User: The target is 7-carboxy-7-deazaguanine synthase (QueE) from Hyperthermus butylicus: MSRSARRKTSALNTVLRVVEVFASIQGEGPFTGTYSVFVRLAGCNLRCPFCDTRYAWSLEAGKPLGVEELVEEIARYEPSLVVITGGEPLLQRHPLNSLVEGLESLGLRVQLETNGILPAPARDEQLWRVYHVVSPKDVPVRVPGAKLHPSWVDYARATGRAWFKFLVANEQHVREVAEYVAKLGIPRSRVYIMPLTPEKLDMKELLELHSRIASLAVKWRLNFSPRLHLLVQLP

The starting design is a 99-residue minibinder: SEFLRLAKIYQRAAERALRKGDYEKAVYYLYLVAELALEKGDLELAIEYLEKAAEIAQRANLRELEARVYEWLARVYEALGDKEKAEEYRRKAEEIREG

Structure prediction before any mutation:
Amino acid sequence: MSRSARRKTSALNTVLRVVEVFASIQGEGPFTGTYSVFVRLAGCNLRCPFCDTRYAWSLEAGKPLGVEELVEEIARYEPSLVVITGGEPLLQRHPLNSLVEGLESLGLRVQLETNGILPAPARDEQLWRVYHVVSPKDVPVRVPGAKLHPSWVDYARATGRAWFKFLVANEQHVREVAEYVAKLGIPRSRVYIMPLTPEKLDMKELLELHSRIASLAVKWRLNFSPRLHLLVQLP
Amino acid sequence: SEFLRLAKIYQRAAERALRKGDYEKAVYYLYLVAELALEKGDLELAIEYLEKAAEIAQRANLRELEARVYEWLARVYEALGDKEKAEEYRRKAEEIREG
């Protein structure tokens, strides 16, 4: 097989298994309210009991899409932000770096959502240049096997392009988050607490949960993340 | 009160999960209700929800969740001064962790 043919065969890593692509608003974290296109990648390395996107857990849930085709589809939405989520997007790391390259060549701004188990981007990766919202699942929600990779703290410090978002249900959880981030040296300005939100809550329940967790964010001097898309009934 | 409203949110979520046969989610939400009860200092209510969670976890063969629930029951019964129950649940958790 020629060198050109080997490169084309290796370029098969430019295919992503994609569950869905859709326009909405970013409802969570530091970019809340931004007109966004979401790209949900298939596959996850966790099985969180509270996951609301269980349909993305298996790689078989995703359709294979070429990276060039996906870039063109995303661009047609004219997004202010491209949010790459999943499952766990870093399970498809190699073709994901190709997607980021294509999006950046069009001047599109990219944010990755990750559970932080796999390592942060290396300096020579396209993912190094994008924004990351890291959602650890070891503390306080204690999902087995969910240990945050320590490179994410180093990456956040080196680049200023990562934030840490924690699901919480009560004040004890918030205390645990505060202790955890202090131990890791993560500044409060980079930390968000977000309501652990069961499926199918009515609006009154949603507002009550948001109000409680927002009050705790103020009390503990942490940033609050809503689930704004739920409040305004967007996907 | 705020506590009661939050507890009802997770309690109803557990009930919905049970009706759908999602026992892992149901146990997890009952565990969260118990944490809210403990935060308020209502040890008796915490035990009620933890014992319900333990029963479901046991019947559904959710080994890790069952052990976690037993560990909490041991702590709560010890706080109540019931050392016999506390040791019983401690042994149950150890049996799962070792087996």

Where do they meet?

Reply: Binder helix 1 lies against target Pro198, Leu201 and Leu209, with salt bridges to target Glu205, Glu208 and Arg212. Helix 2 covers target Pro49, Phe50, Ala169 and Leu196, and helix 4 reaches target Arg142. These structures and all the binding effects are computed, not measured, and may be mistaken.

User: What does Glu71→Asp/Trp72→Leu do?

Reply: Both positions are in binder helix 4, without lasting target contact. The modelled interaction gets slightly stronger, so this mutant becomes the reference, the design that further substitutions build on. Neither new residue engages the target, but binder Tyr28 now meets target Leu196, and binder Arg68 takes over its hydrogen bond to the target's Val141 backbone. The effect may be indirect.

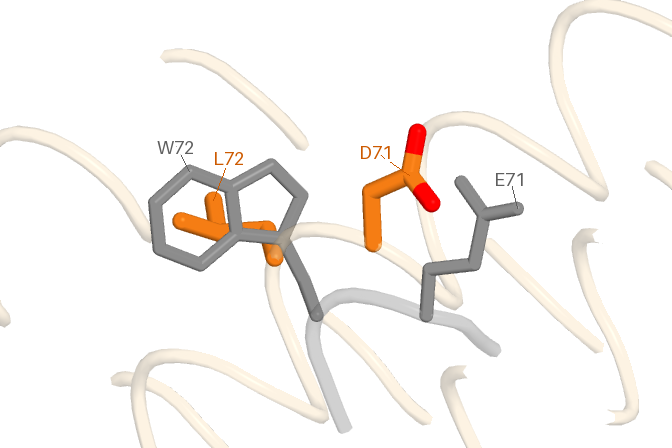
Glu71→Asp/Trp72→Leu, with old side chains gray and new ones orange; target residues, blue in close-ups, are too distant to appear. The close-ups each come from a single predicted structure, whose polar contacts are dashed; a bond that most other predictions lack is treated as absent in the text.

User: And Leu6→Met/Asp71→Glu?

Reply: Binder Leu6, in helix 1, rests against target Leu209 and Arg212, while binder Asp71 has no steady partner. A slightly stronger modelled interaction makes this the reference. Methionine touches the same two residues, and the restored glutamate none, so the contacts leave the gain unexplained.

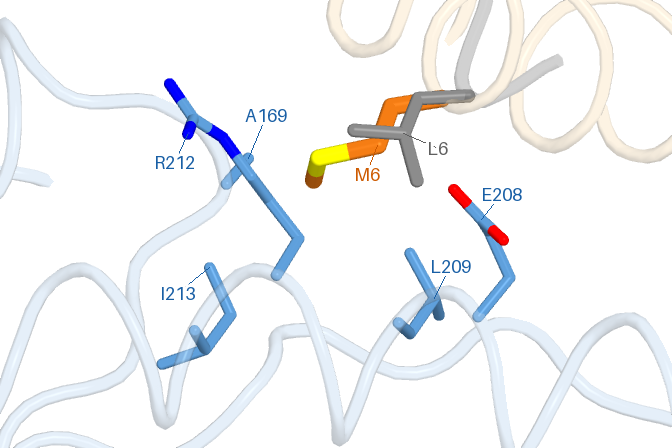
Leu6→Met beside target Glu208, Leu209 and Arg212.

User: What about Met6→Leu/Arg75→Lys?

Reply: Binder Met6 touches target Leu209 and Arg212; binder Arg75, in helix 4, makes no lasting contact. The modelled interaction is about the same, and the reference stays. Leucine keeps both partners, the lysine finds none, and binder Lys25 gains a hydrogen bond to the target's Cys51 backbone. Either hydrophobic side chain seems acceptable at position 6.

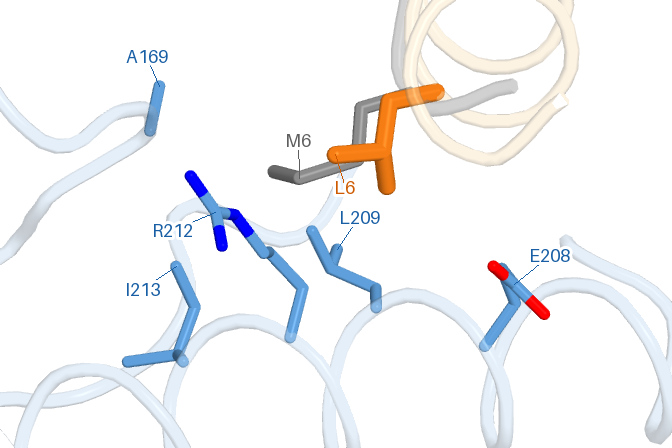
Met6→Leu with target Leu209 and Arg212.

User: How does Met6→Leu/Glu35→Asp fare?

Reply: Besides the methionine on target Leu209 and Arg212, this replaces a helix 2 glutamate that hydrogen-bonds to target Asn170 and His173. The modelled interaction gets weaker, so the mutant is dropped. Both new residues keep those partners. Aspartate is one carbon shorter and may make the same bonds with poorer geometry.

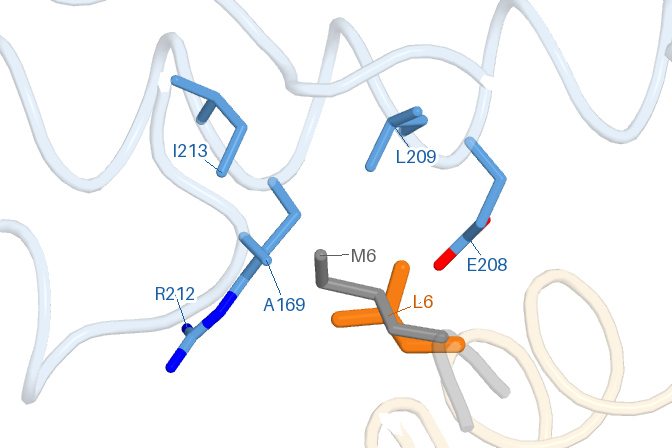
Met6→Leu near target Ala169, Leu209 and Arg212.

User: What happens with Met6→Leu/Lys20→Glu?

Reply: The same position 6 substitution accompanies a charge reversal in helix 1, where binder Lys20 pairs with target Glu199. Here the modelled interaction weakens slightly, leaving the reference in place. The glutamate pairs with target Lys200 instead. Binder Tyr28 regains its bond to target Val141, while binder Ile9 loses touch with target Glu208. The new arrangement may not quite repay what is lost.

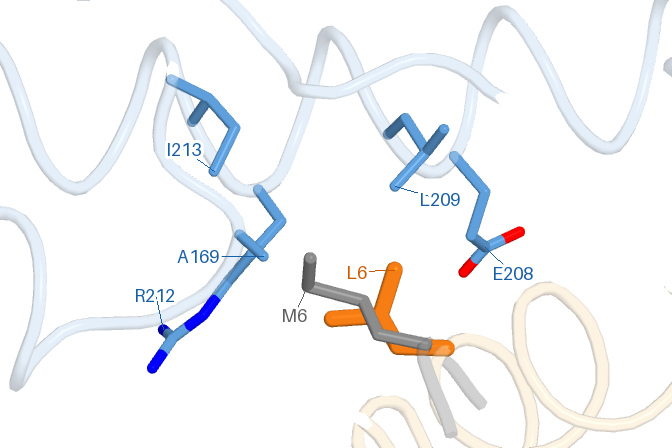
Met6→Leu among target Glu208, Leu209 and Arg212.

User: And Met6→Leu/Tyr29→Phe?

Reply: Binder Tyr29, in helix 2, lies on target Pro198, and the methionine sits as before. The result is a slightly weaker modelled interaction, and neither substitution is kept. Phenylalanine still covers the proline, and leucine adds target Glu208. The missing hydroxyl may matter, though no lost contact shows why.

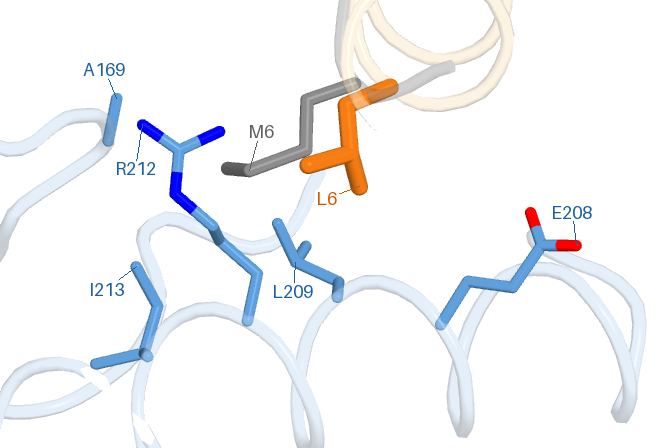
Met6→Leu facing target Glu208, Leu209 and Arg212.

User: What does Met6→Leu/Leu72→Met do?

Reply: Of the two old residues, only binder Met6 steadily touches the target, at Leu209 and Arg212. The modelled interaction holds level, so the reference stands. Contacts are unchanged, suggesting that binder position 72 tolerates either side chain.

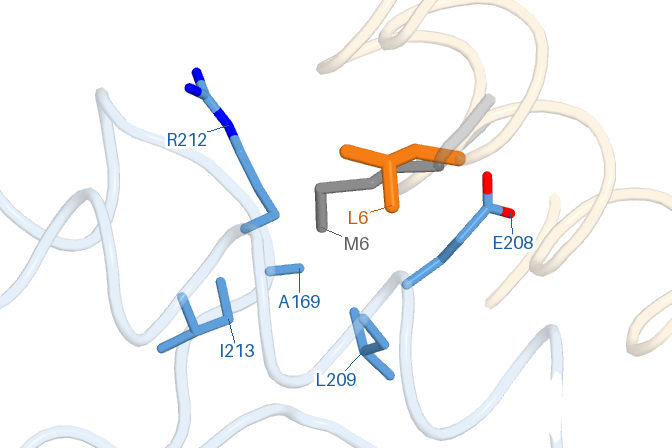
Met6→Leu alongside target Leu209, Arg212 and Ile213.

User: How about Met6→Leu/Glu24→Asp?

Reply: Binder Glu24, early in helix 2, leans on target Pro49, and the methionine has its usual partners. The modelled interaction strengthens slightly, and both substitutions enter the reference. Aspartate keeps the proline contact and forms a salt bridge with target Arg54, which binder Asp22 gives up. Binder Leu65 also reaches that proline. Since leucine at position 6 looks neutral in other mutants, the shorter acid is the likelier cause.

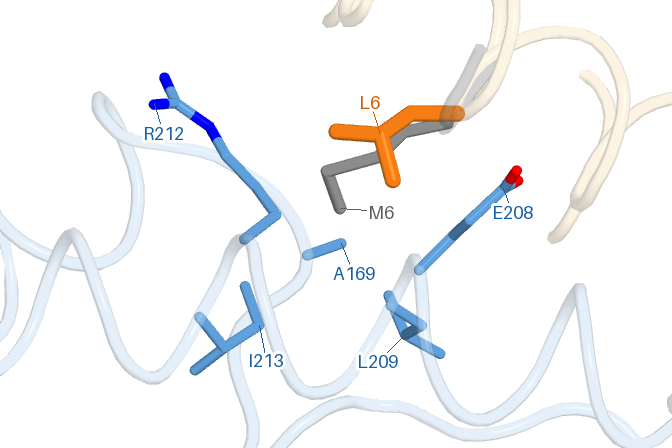
Met6→Leu next to target Ala169, Leu209 and Arg212.

User: What comes of Asp24→Glu/Arg68→Tyr?

Reply: Binder Asp24 contacts target Pro49 and Arg54. Binder Arg68, in helix 4, lies against target Arg142 and hydrogen-bonds to the backbone there and at target Val141. The modelled interaction gets slightly weaker, and the mutant is set aside. Tyrosine loses the valine bond, while glutamate only grazes target Arg47 and Pro49, leaving the salt bridge to binder Asp22. Either loss could be responsible.

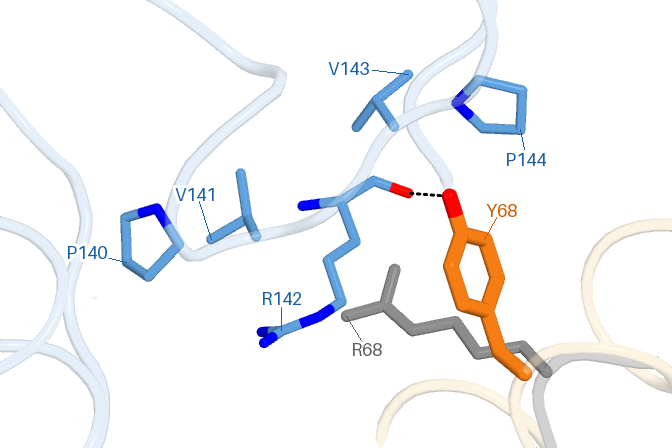
Arg68→Tyr beside target Val141, Arg142 and Pro144.

User: And Lys20→Arg/Asp24→Glu?

Reply: The lysine pairs with target Glu199, and the aspartate with target Arg54 while touching target Pro49. With these substitutions the modelled interaction is weaker, so the reference stays. Both salt bridges survive, and binder Lys25 gains target Phe50. Binder Asp22 also pairs with target Arg54 but comes close to target Glu199, so repulsion between the acids may contribute.

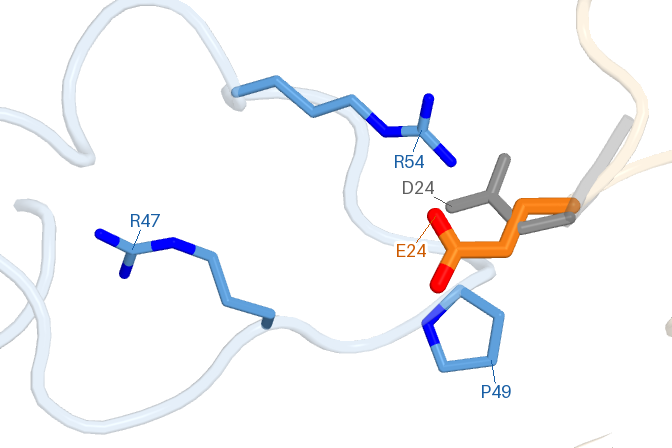
Asp24→Glu with target Arg47, Pro49 and Arg54.

User: What about Phe3→Tyr/Asp24→Glu?

Reply: Binder Phe3, in helix 1, has no steady target partner; the aspartate has target Pro49 and Arg54. The modelled interaction weakens, and neither substitution carries forward. Tyrosine stays off the target, and glutamate cedes the salt bridge to binder Asp22. Although binder Lys25 gains target Phe50, binder Glu35 and Leu65 lose their packing against target His173 and Pro49, respectively. That looser fit could stem from either substitution.

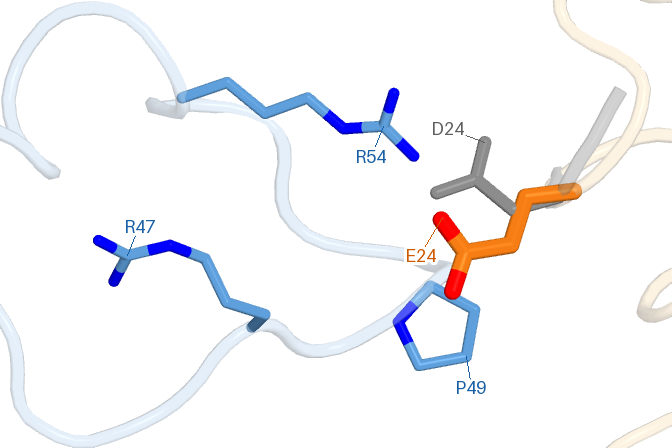
Asp24→Glu near target Arg47, Pro49 and Arg54.

User: How does Asp24→Glu/Leu32→Ile fare?

Reply: Along with that same aspartate, this replaces a helix 2 leucine nestled against target Ala169 and Leu196. The modelled interaction comes out slightly weaker, leaving the reference unchanged. Isoleucine keeps both partners, but glutamate again lacks the salt bridge. Every mutant restoring binder Glu24 loses ground, which points toward aspartate there, although none isolates it.

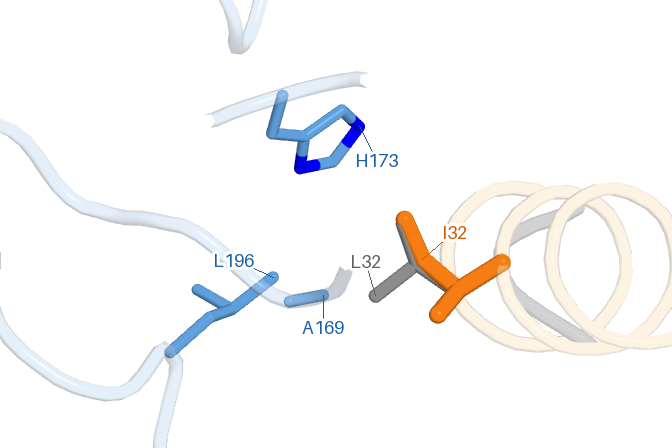
Leu32→Ile among target Ala169, His173 and Leu196.

User: What does Leu6→Ile/Glu64→Gln/Arg68→Leu do?

Reply: Binder Leu6 touches target Leu209 and Arg212. In helix 4, binder Glu64 rests on target Pro144, and binder Arg68 bonds to the backbone of target Val141 and Arg142. The modelled interaction gets stronger, making this the reference. Isoleucine adds target Glu208, glutamine keeps the proline, and leucine lies against target Arg142 without either hydrogen bond.

Binder Glu35 now forms a salt bridge with that arginine, and binder Tyr10 and Glu39 gain packing against target Leu209 and Glu171, respectively. Removing a positive charge beside target Arg142 may help, as may closer packing along helix 1, but the three substitutions cannot be separated.

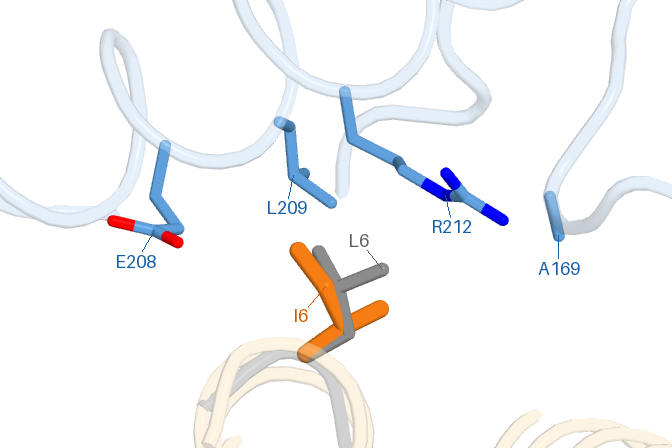
Leu6→Ile with target Ala169, Glu208, Leu209 and Arg212.

User: And Phe3→Met/Gln64→Glu/Glu71→Asp?

Reply: Among these, only binder Gln64 has a steady partner, target Pro144. The modelled interaction barely moves, so the reference remains. Glutamate keeps that contact, while binder Tyr10 slips off target Leu209. Charge at position 64 seems to matter little.

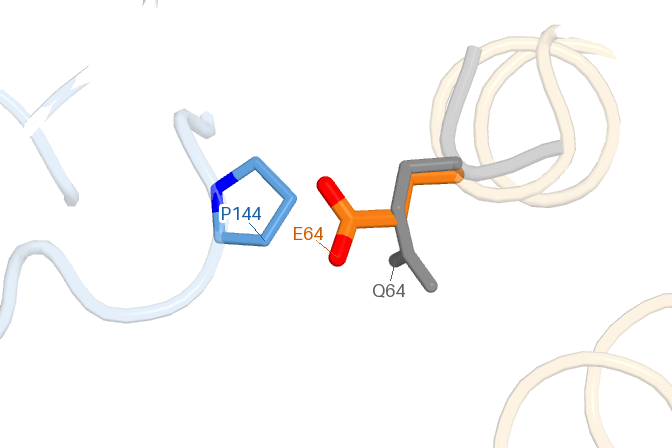
Gln64→Glu beside target Pro144.

User: What happens with Phe3→Met/Leu18→Arg/Glu71→Asp?

Reply: These binder positions, two in helix 1 and one in helix 4, make no lasting target contact. The modelled interaction is essentially unchanged, and the reference is retained. The replacements also stay off the target, which probably explains the tolerance.

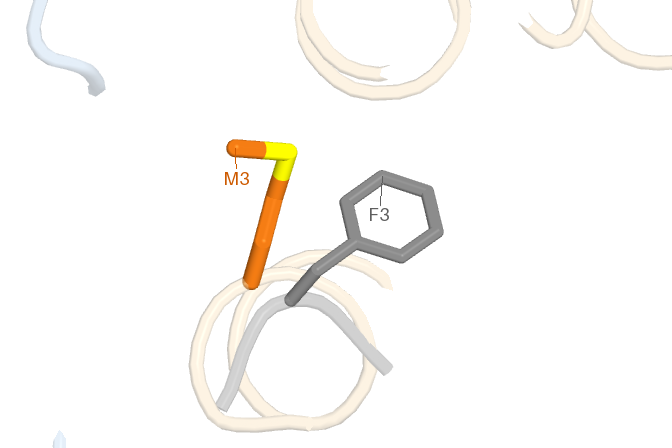
Phe3→Met, with no target residue near enough to draw.

User: Which design is best overall?

Reply: It carries Leu6→Ile/Glu24→Asp/Glu64→Gln/Arg68→Leu/Trp72→Leu, and its modelled interaction is far stronger than the starting design's, with a confidently predicted interface. Its sequence is: SEFLRIAKIYQRAAERALRKGDYDKAVYYLYLVAELALEKGDLELAIEYLEKAAEIAQRANLRQLEALVYELLARVYEALGDKEKAEEYRRKAEEIREG

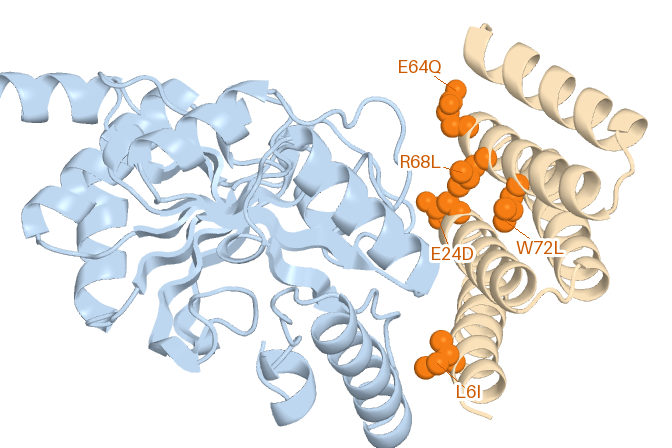
The final complex, with the target pale blue, the binder pale orange and side chains that differ from the start as orange spheres.

User: What does this target want from a binder?

Reply: The predictions favor a hydrophobic face edged with matching charges. Binder Ile6 and Ile9 cover the patch around target Leu209, binder Tyr10 and Tyr29 meet target Pro198, binder Tyr28 covers target Pro49 and Phe50, and binder Leu32 sits on target Ala169 and Leu196. Around them, binder Glu2 and Glu39 pair with target Arg212, and binder Arg5 and Arg12 with target Glu208 and Glu205, though these charges are never varied.

Because substitutions come in groups, individual preferences are inferred. On the binder, the predictions favor a short acid at 24 for target Arg54, a longer acid at 35 for target Arg142, Asn170 and His173, and aliphatic side chains at 6 and 68. They lean against replacing binder Lys20 with glutamate or arginine, removing the hydroxyl at 29, or placing tyrosine at 3 or 68. Even a conservative substitution that keeps its partners can accompany weaker predicted binding.